Side-chain chemistry at the interface of a minibinder and a MarR-type protein

The site addressed here, on an HTH MarR-type domain-containing protein, poses a problem of mixed chemistry. Small nonpolar residues form a patch on its helices, while arginines, a glutamate and a histidine lie around it. A binder has to cover the hydrocarbon surface without taking water from charged groups that it cannot then pair. All structures and outcomes below reflect how a structure prediction model sees the interface, and none comes from an experiment.

Target sequence: MTLHDEGPVGADALDRVTWALRRAELAVTALKEQRLRSLGMAAAHYSLLIAVHVDPGLAGAELARRLNVTPQAVASLVARLEGRGQLERRPHPRHRHVQELHLTDAGRDALRKADSVIAEIEQQITEKLDTKSSSQLKALLDQVTDAIQQVQPADPLNRPVTLRKDGTPG

Starting minibinder, 77 residues: SRIRELLSNFQDEQVFRLGYVIANSDDEDDEEEFEEIESDIKEAVEALESEDNEELVQKFIDEMTDELDDYIEAKLQ

In silico complex, binder last:
């Protein structure tokens, strides 16, 4: 009976690579949000701390681009985190109109606690897949990303630095 | 272009700085005033997008930064 094999809508829709990717991403995201919420931390809060940790002195506008939010929205988050003592603004050494973002000791401590909770999720995945399969999966996901970016231009936040779709500066 | 990228970065950073002032103020008049300033910055950026002299564009950015620095500093005091 071919109807059982194909289903009512999009016969192979739930069997596609893109759906498998979606299911995994949704499950990981839900668990991350649950674990961060138990620490009193929203996902955007964690993403900000990570971004500033990786790039101390990051400008507010660049942070907004990395988080894919408006500069005004990130300014509100920065003000809240500075009010919690986790973040501080410093004058940029060369560009007076730019303020550098730096983690405080409290911010680094909050990030460490959040990252340890998030790292447990990564450990569970590695235990189920073993380390070799996890590395292979990461490589395959990179290939999917590359294939998709060849079909359509990445938006500014997601575009790789080395992307050369038209090859010219603006 | 280089000039468009320079202006876009400048605009976004000034909106960030102004948004920070709004987040700390809670004054309803400040929000309306900042929206007006944001519009003024957008208009200035649009006027400069056709300019092909990067050094001249940077000079205007520096001058606008001086004006915004004075304004923001006064609001934070």
């Amino acid at each position: 009976m071919t109807l059982h094999d194909e289903g009512p809508v999009g016969a192979d829709a739930l069997d596609r690579v893109t759906w498998a990717l979606r299911r995994a991403e949704l499950a990981v995201t839900a668990l991350k949000e649950q674990r961060l919420r138990s620490l009193g931390m929203a996902a955007a809060h964690y993403s900000l701390l990570i971004a500033v940790h990786v790039d101390p002195g990051l400008a507010g506008a660049e942070l907004a681009r990395r988080l894919n939010v408006t500069p005004q929205a990130v300014a509100s988050l920065v003000a809240r985190l500075e009010g919690r003592g986790q973040l501080e603004r410093r004058p940029h050494p060369r560009h007076r109109h730019v303020q550098e973002l730096h983690l405080t000791d409290a911010g680094r401590d909050a990030l460490r606690k959040a990252d340890s909770v998030i790292a447990e999720i990564e450990q569970q995945i590695t235990e189920k897949l073993d380390t070799k399969s996890s590395s292979q999966l990461k490589a395959l996901l990179d290939q999917v990303t590359d294939a998709i970016q060849q079909v359509q231009p990445a938006d500014p936040l997601n575009r790789p630095v080395t992307l050369r779709k038209d090859g010219t500066p603006g | 272009s280089r000039i468009r990228e320079l202006l876009s970065n400048f605009q976004d950073e000034q909106v960030f700085r102004l948004g920070y002032v709004i987040a700390n103020s809670d004054d309803e008049d400040d929000e309306e005033e900042f929206e007006e300033i944001e519009s003024d910055i957008k208009e200035a950026v649009e006027a400069l997008e056709s300019e092909d002299n990067e050094e001249l564009v940077q000079k205007f950015i520096d001058e606008m930064t001086d004006e915004l620095d004075d304004y923001i500093e006064a609001k934070l005091q």

The starting design lays its first helix across the site. Binder Phe16 covers target Gly60, Val74, Ala75 and Val78, and binder Tyr20 reaches toward target Glu82 and Arg89. From the third helix, binder Asp66 and Asp69 form salt bridges with target Arg96. Mutations are always in the binder, and each mutant is built on and compared with the reference, the best design up to that point.

1. The mutant carrying Phe16Ile and Arg17Leu ranks worse and is discarded. The model cannot place it reliably on the target. Both positions are in the first helix, but Arg17 only grazes target His97, whereas Phe16 covers the nonpolar patch. Isoleucine is hydrophobic too, yet it is shorter and branches next to the backbone, so it probably cannot replace the broad ring. A contribution from Leu17 cannot be excluded.

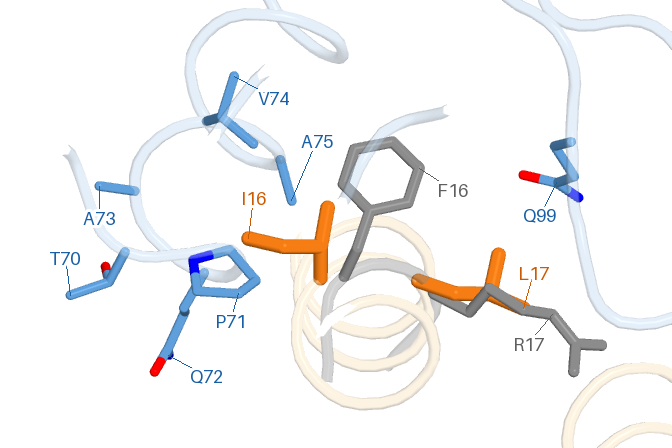
Phe16Ile and Arg17Leu, with the mutant laid onto the earlier pose near target Pro71, Val74, Ala75 and Gln99; old side chains are gray, new ones orange and target residues blue. Throughout, dashed lines are the polar contacts of just the one model drawn; a bond that most other predictions lack is treated as absent in the text.

2. With Gln14His, Arg17Thr, Asp66Trp and Asp69Val, the design is less likely to bind, by the model, and the reference stands. No trustworthy pose emerges. Binder Gln14 and Arg17 have only marginal contact with target His97, but the two aspartates are the partners of target Arg96. Replacing both with hydrophobic residues plausibly leaves that positive charge poorly compensated, although four simultaneous mutations cannot be separated.

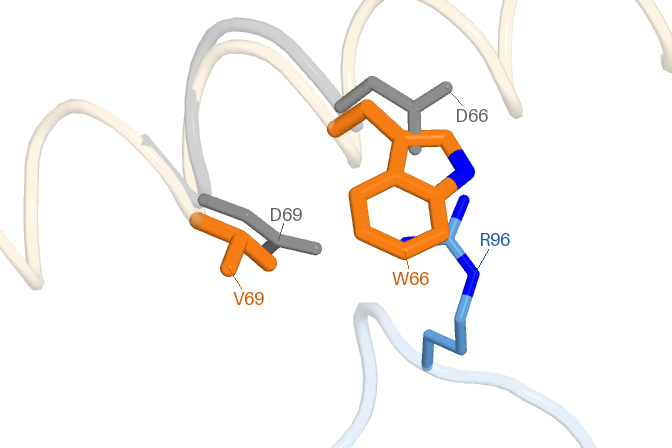
Asp66Trp and Asp69Val beside target Arg96, with the mutant laid onto the earlier pose.

3. Val15Trp, Phe16Val and Tyr20Trp together reduce predicted binding and are not kept. The position of the binder is again uncertain. In the reference, Val15 rests against target Pro71, and Tyr20 lies over target Val78 and Ala79 while hydrogen-bonding to Glu82 and Arg89. The mutant shrinks the central ring to a valine, enlarges the residues on either side and removes the phenolic hydroxyl. This redistribution of bulk probably spoils the fit of the helix.

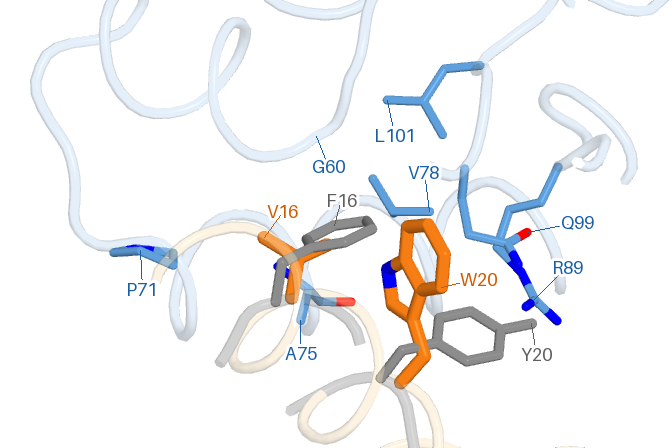
Phe16Val and Tyr20Trp among target Gly60, Pro71, Ala75, Val78 and Arg89.

4. The modelled interface deteriorates with Arg2Val, Glu13Thr and Val15Ala, which are also dropped. No dependable arrangement is found. Binder Arg2 has no lasting contact, but Glu13 hydrogen-bonds to the backbone of target Ala61 and lies against Ala61, His97 and Val98. Threonine is probably too short to reach that backbone, and alanine at position 15 offers less surface to target Pro71. Either loss could matter.

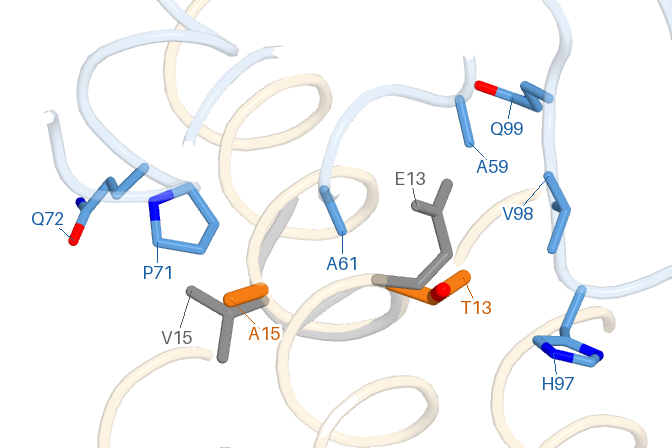
Glu13Thr and Val15Ala, laid onto the earlier pose near target Ala61, Pro71, His97 and Val98.

5. The pair Val15Thr and Asn24Val ranks better, and this mutant becomes the reference. Binder Thr15 sits against target Pro71 as valine does, and Val24, like the asparagine, just brushes target Ala79. The unchanged contacts do not explain the gain. Threonine keeps the shape of valine while adding a hydroxyl, which may suit a partly exposed position, but neither mutation is tested alone.

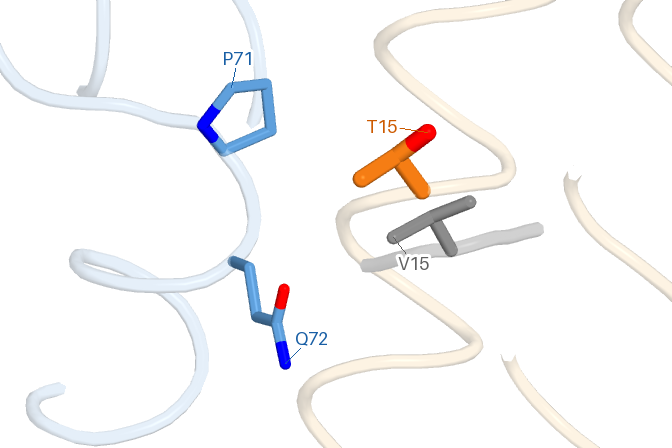
Val15Thr beside target Pro71 and Gln72.

6. Predicted binding is essentially unchanged by Arg17Ser and Gln58Leu, so the reference is retained. Binder Arg17 skims target His97 and Gln99, serine skims only His97, and position 58 in the third helix makes no steady contact. The pose shifts: binder Asp69 comes against His97, while Phe10 loses its contact with that histidine, Gln14 its hydrogen bond to the His97 backbone, and Tyr20 its nonpolar contact with target Glu82. The long side chain at position 17 appears dispensable.

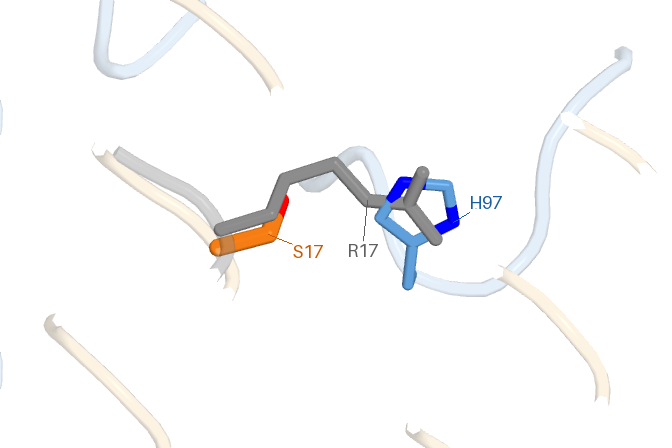
Arg17Ser near target His97, with the old binder laid onto the new pose.

7. Combining Arg17Ser with Ile41Met and Asp69Ser is expected to enhance affinity, and all three are carried forward. Binder Ser17 makes no steady contact, nor does either residue at position 41 in the second helix. Ser69 gives up the salt bridge with target Arg96 and lies against target His97 instead. Binder Phe10 and Glu13 lose contact with His97, and Glu13 with target Val98 as well. A small neutral residue may fit this loop better than a carboxylate does, though the credit cannot be assigned. A salt bridge can evidently be lost in a design that improves overall.

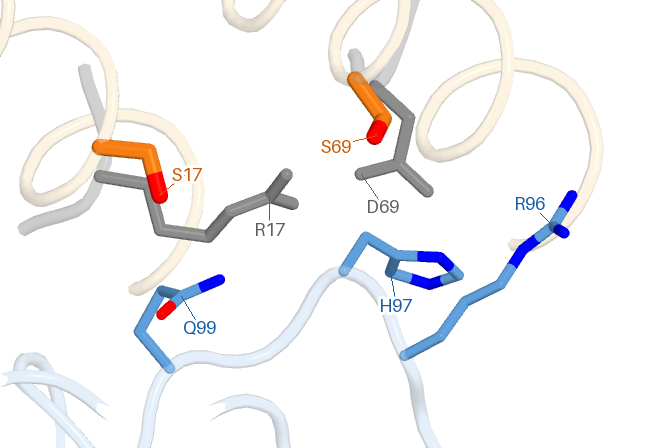
Asp69Ser and Arg17Ser with target Arg96, His97 and Gln99.

8. Thr15Val, Val24Asn and Ser69Asp restore three starting residues; the mutant ranks worse and is set aside. Binder Val15 touches target Gln72 in addition to Pro71, and Asn24 remains at the fringe of target Ala79. Asp69 loses the contact that serine makes with target His97 and comes only lightly against Arg96, without recovering the salt bridge. The result supports the three replaced residues as a group.

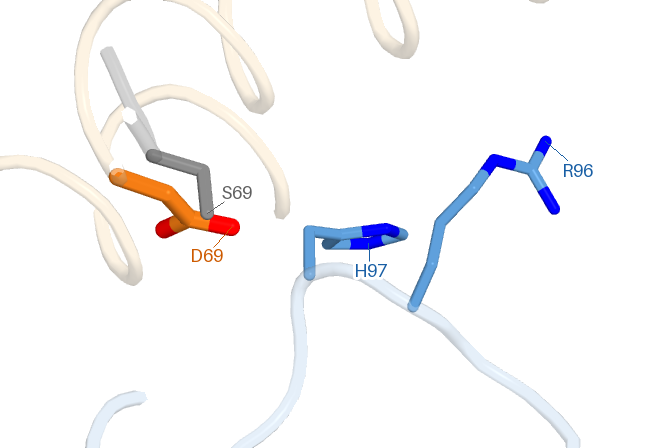
Ser69Asp near target Arg96 and His97.

9. Predicted binding is improved by Ser8Arg, Ile22Val and Asp52Glu, which enter the reference. Binder Arg8 makes a glancing contact with target Arg65, where serine has none. Position 22 in the first helix and position 52 in a loop have no steady contact before or after. A slight touch between like charges is an unconvincing cause, so the gain remains unexplained.

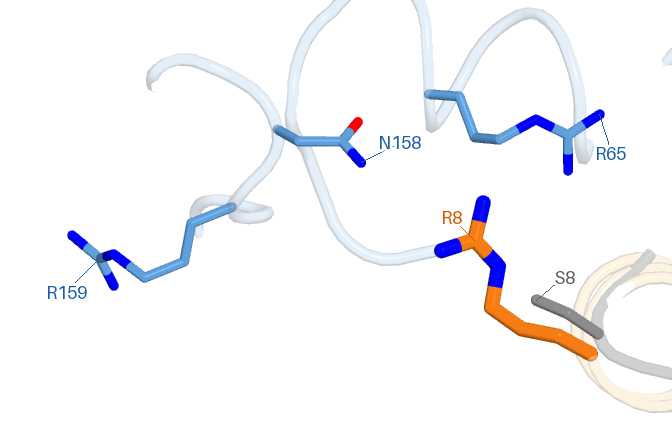
Ser8Arg with target Arg65, Asn158 and Arg159.

10. The mutant with Tyr20Ile and Phe34Asn is far less likely to bind, by the model, and is rejected. It cannot be positioned with any assurance. Isoleucine has neither the ring that covers target Val78, Ala79 and Arg89 nor the hydroxyl that bonds to Glu82 and Arg89. Binder Phe34, in the second helix, also gives up the ring that leans on target Gln72. The tyrosine is the likelier cause, given its broader role, but both aromatics are lost at once.

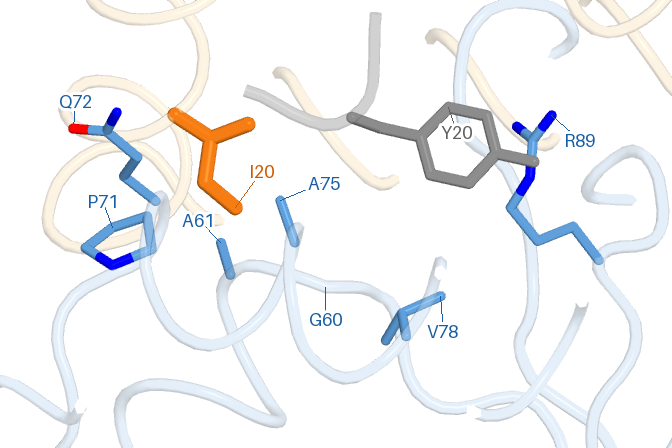
Tyr20Ile, laid onto the earlier pose near target Ala75, Val78 and Arg89.

11. Asp29Glu, Glu35Asp, Ala44Ser and Glu63Asp preserve the net charge, yet they reduce predicted binding and are not adopted. None of these positions in the second and third helices has a steady target contact. The pose nevertheless shifts, and binder Asn9 loses its hydrogen bond to target Arg65. Aspartate and serine generally favor helices less than glutamate and alanine do, so an indirect effect through the scaffold is possible.

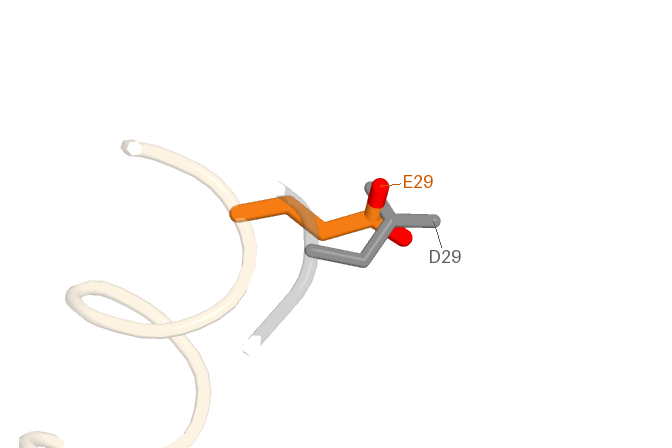
Asp29Glu, with no target residue close enough to be drawn.

12. The set Asp12Ser, Phe16Asn, Tyr20Phe and Thr65Ile ranks far worse, leaving the reference in place. The model settles on no credible complex. Binder Asp12 normally pairs with target Arg65 and touches Pro71, and binder Thr65 rests on target His97. The mutant removes that carboxylate, offers a polar amide to the nonpolar patch, and deprives target Glu82 and Arg89 of the tyrosine hydroxyl. With so much changed, the value of the hydroxyl alone is unknown.

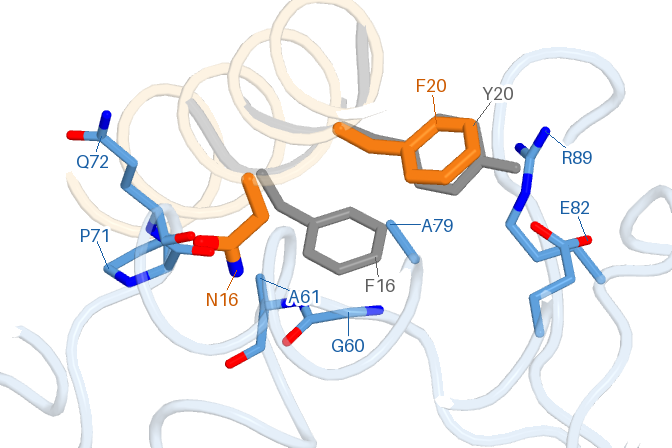
Tyr20Phe and Phe16Asn, laid onto the earlier pose near target Gly60, Ala79, Glu82 and Arg89.

13. Val24Asn, Glu36Arg and Ser69Asp are expected to reduce affinity, and the mutant is abandoned. In a shifted pose, binder Asn24 hydrogen-bonds to target Asn68, while position 36 stays out of contact. Ser69, which by now both touches and hydrogen-bonds to target His97, gives way to an aspartate with no steady partner. Mutant 8 shares the reversions at 24 and 69, which suggests that at least one of them is harmful.

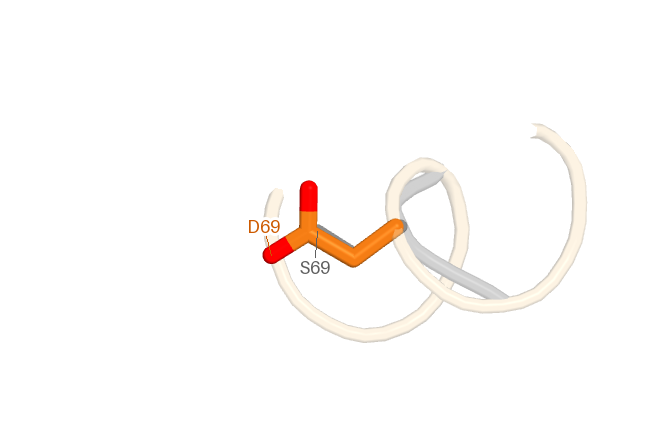
Ser69Asp, with the old binder laid onto the new pose and no target residue near enough to be drawn.

14. The modelled interface improves with Glu36Arg, Glu38Val, Asp40Glu and Met64Lys, giving a new reference. None has a steady target contact, but binder Glu13 regains target His97 and Val98, and binder Asp66 forms a salt bridge with target Arg96. The mutations lower the negative charge of an acidic scaffold, which may ease repulsion within it and help it present those side chains. Arg36 also occurs in mutant 13, so it does not ensure a gain by itself.

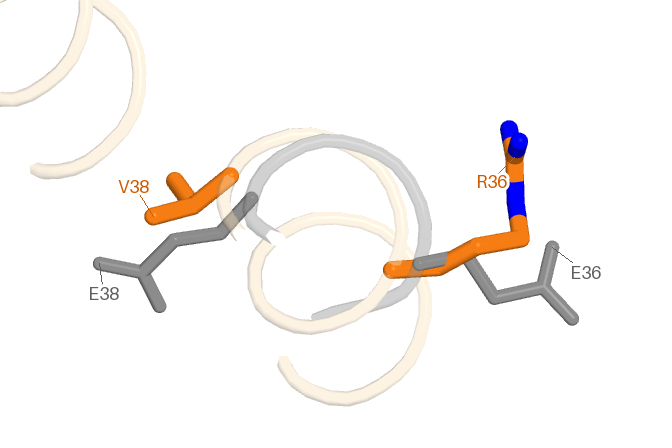
Glu36Arg and Glu38Val, with no target residue within drawing distance.

15. Asn9Asp, Gln14Phe, Tyr20Gln and Leu56Ile greatly reduce predicted binding and are not retained. The binder adopts a different pose. Its Asp9 pairs with target Arg84 in place of the asparagine's hydrogen bond to Arg65, and Gln20 lies against target Val69, away from the tyrosine's partners. Phe14 loses a faint contact with target His97, and position 56 has none either way. Glutamine can hydrogen-bond but lacks a ring, which may explain why the original seat is lost.

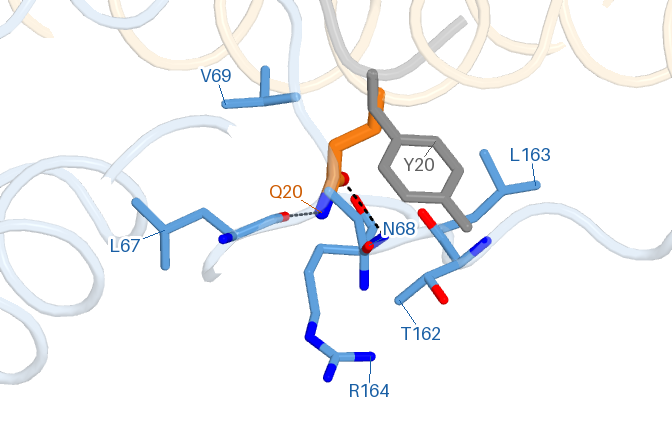
Tyr20Gln near target Leu67, Asn68 and Val69, with the old binder laid onto the new pose.

The best design overall is mutant 14, which accumulates the mutations of mutants 5, 7, 9 and 14. It ranks far better than the start, and its interface is predicted with confidence.

Final sequence: SRIRELLRNFQDEQTFSLGYVVAVSDDEDDEEEFERIVSEMKEAVEALESEENEELVQKFIDEKTDELSDYIEAKLQ

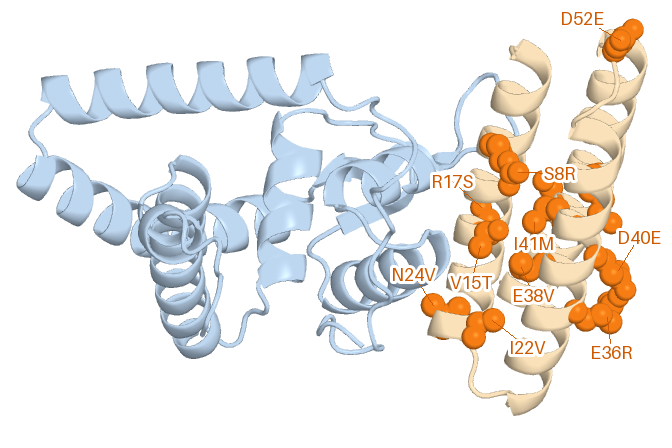
The whole final complex, with the target pale blue, the binder pale orange and side chains that differ from the start as orange spheres.

For this target, the predictions favor a first helix bearing two aromatic residues: Phe16 on the patch of target Gly60, Val74, Ala75 and Val78, and Tyr20 where nonpolar surface meets target Glu82 and Arg89. Every mutant that replaces either ranks lower, though always with other mutations present. On the same helix, the preferred design pairs Asn9 and acidic Asp12 with target Arg65, extends Glu13 to the backbone of target Ala61, and keeps a compact Thr15 against target Pro71. Binder Phe10, Ala23 and Phe34 add contacts with target His97, Ser76 and Gln72, respectively.

At the target's Arg96 and His97 loop, the predictions favor small polar side chains, binder Thr65 and Ser69, alongside Asp66, Asp70 and Glu73, which all form salt bridges with Arg96. They argue against shrinking the two aromatics, shortening Glu13, making positions 66 and 69 both hydrophobic, or returning to Asn24 together with Asp69. Scaffold mutations move the ranking in both directions, so even a conservative change away from the target should not be assumed neutral.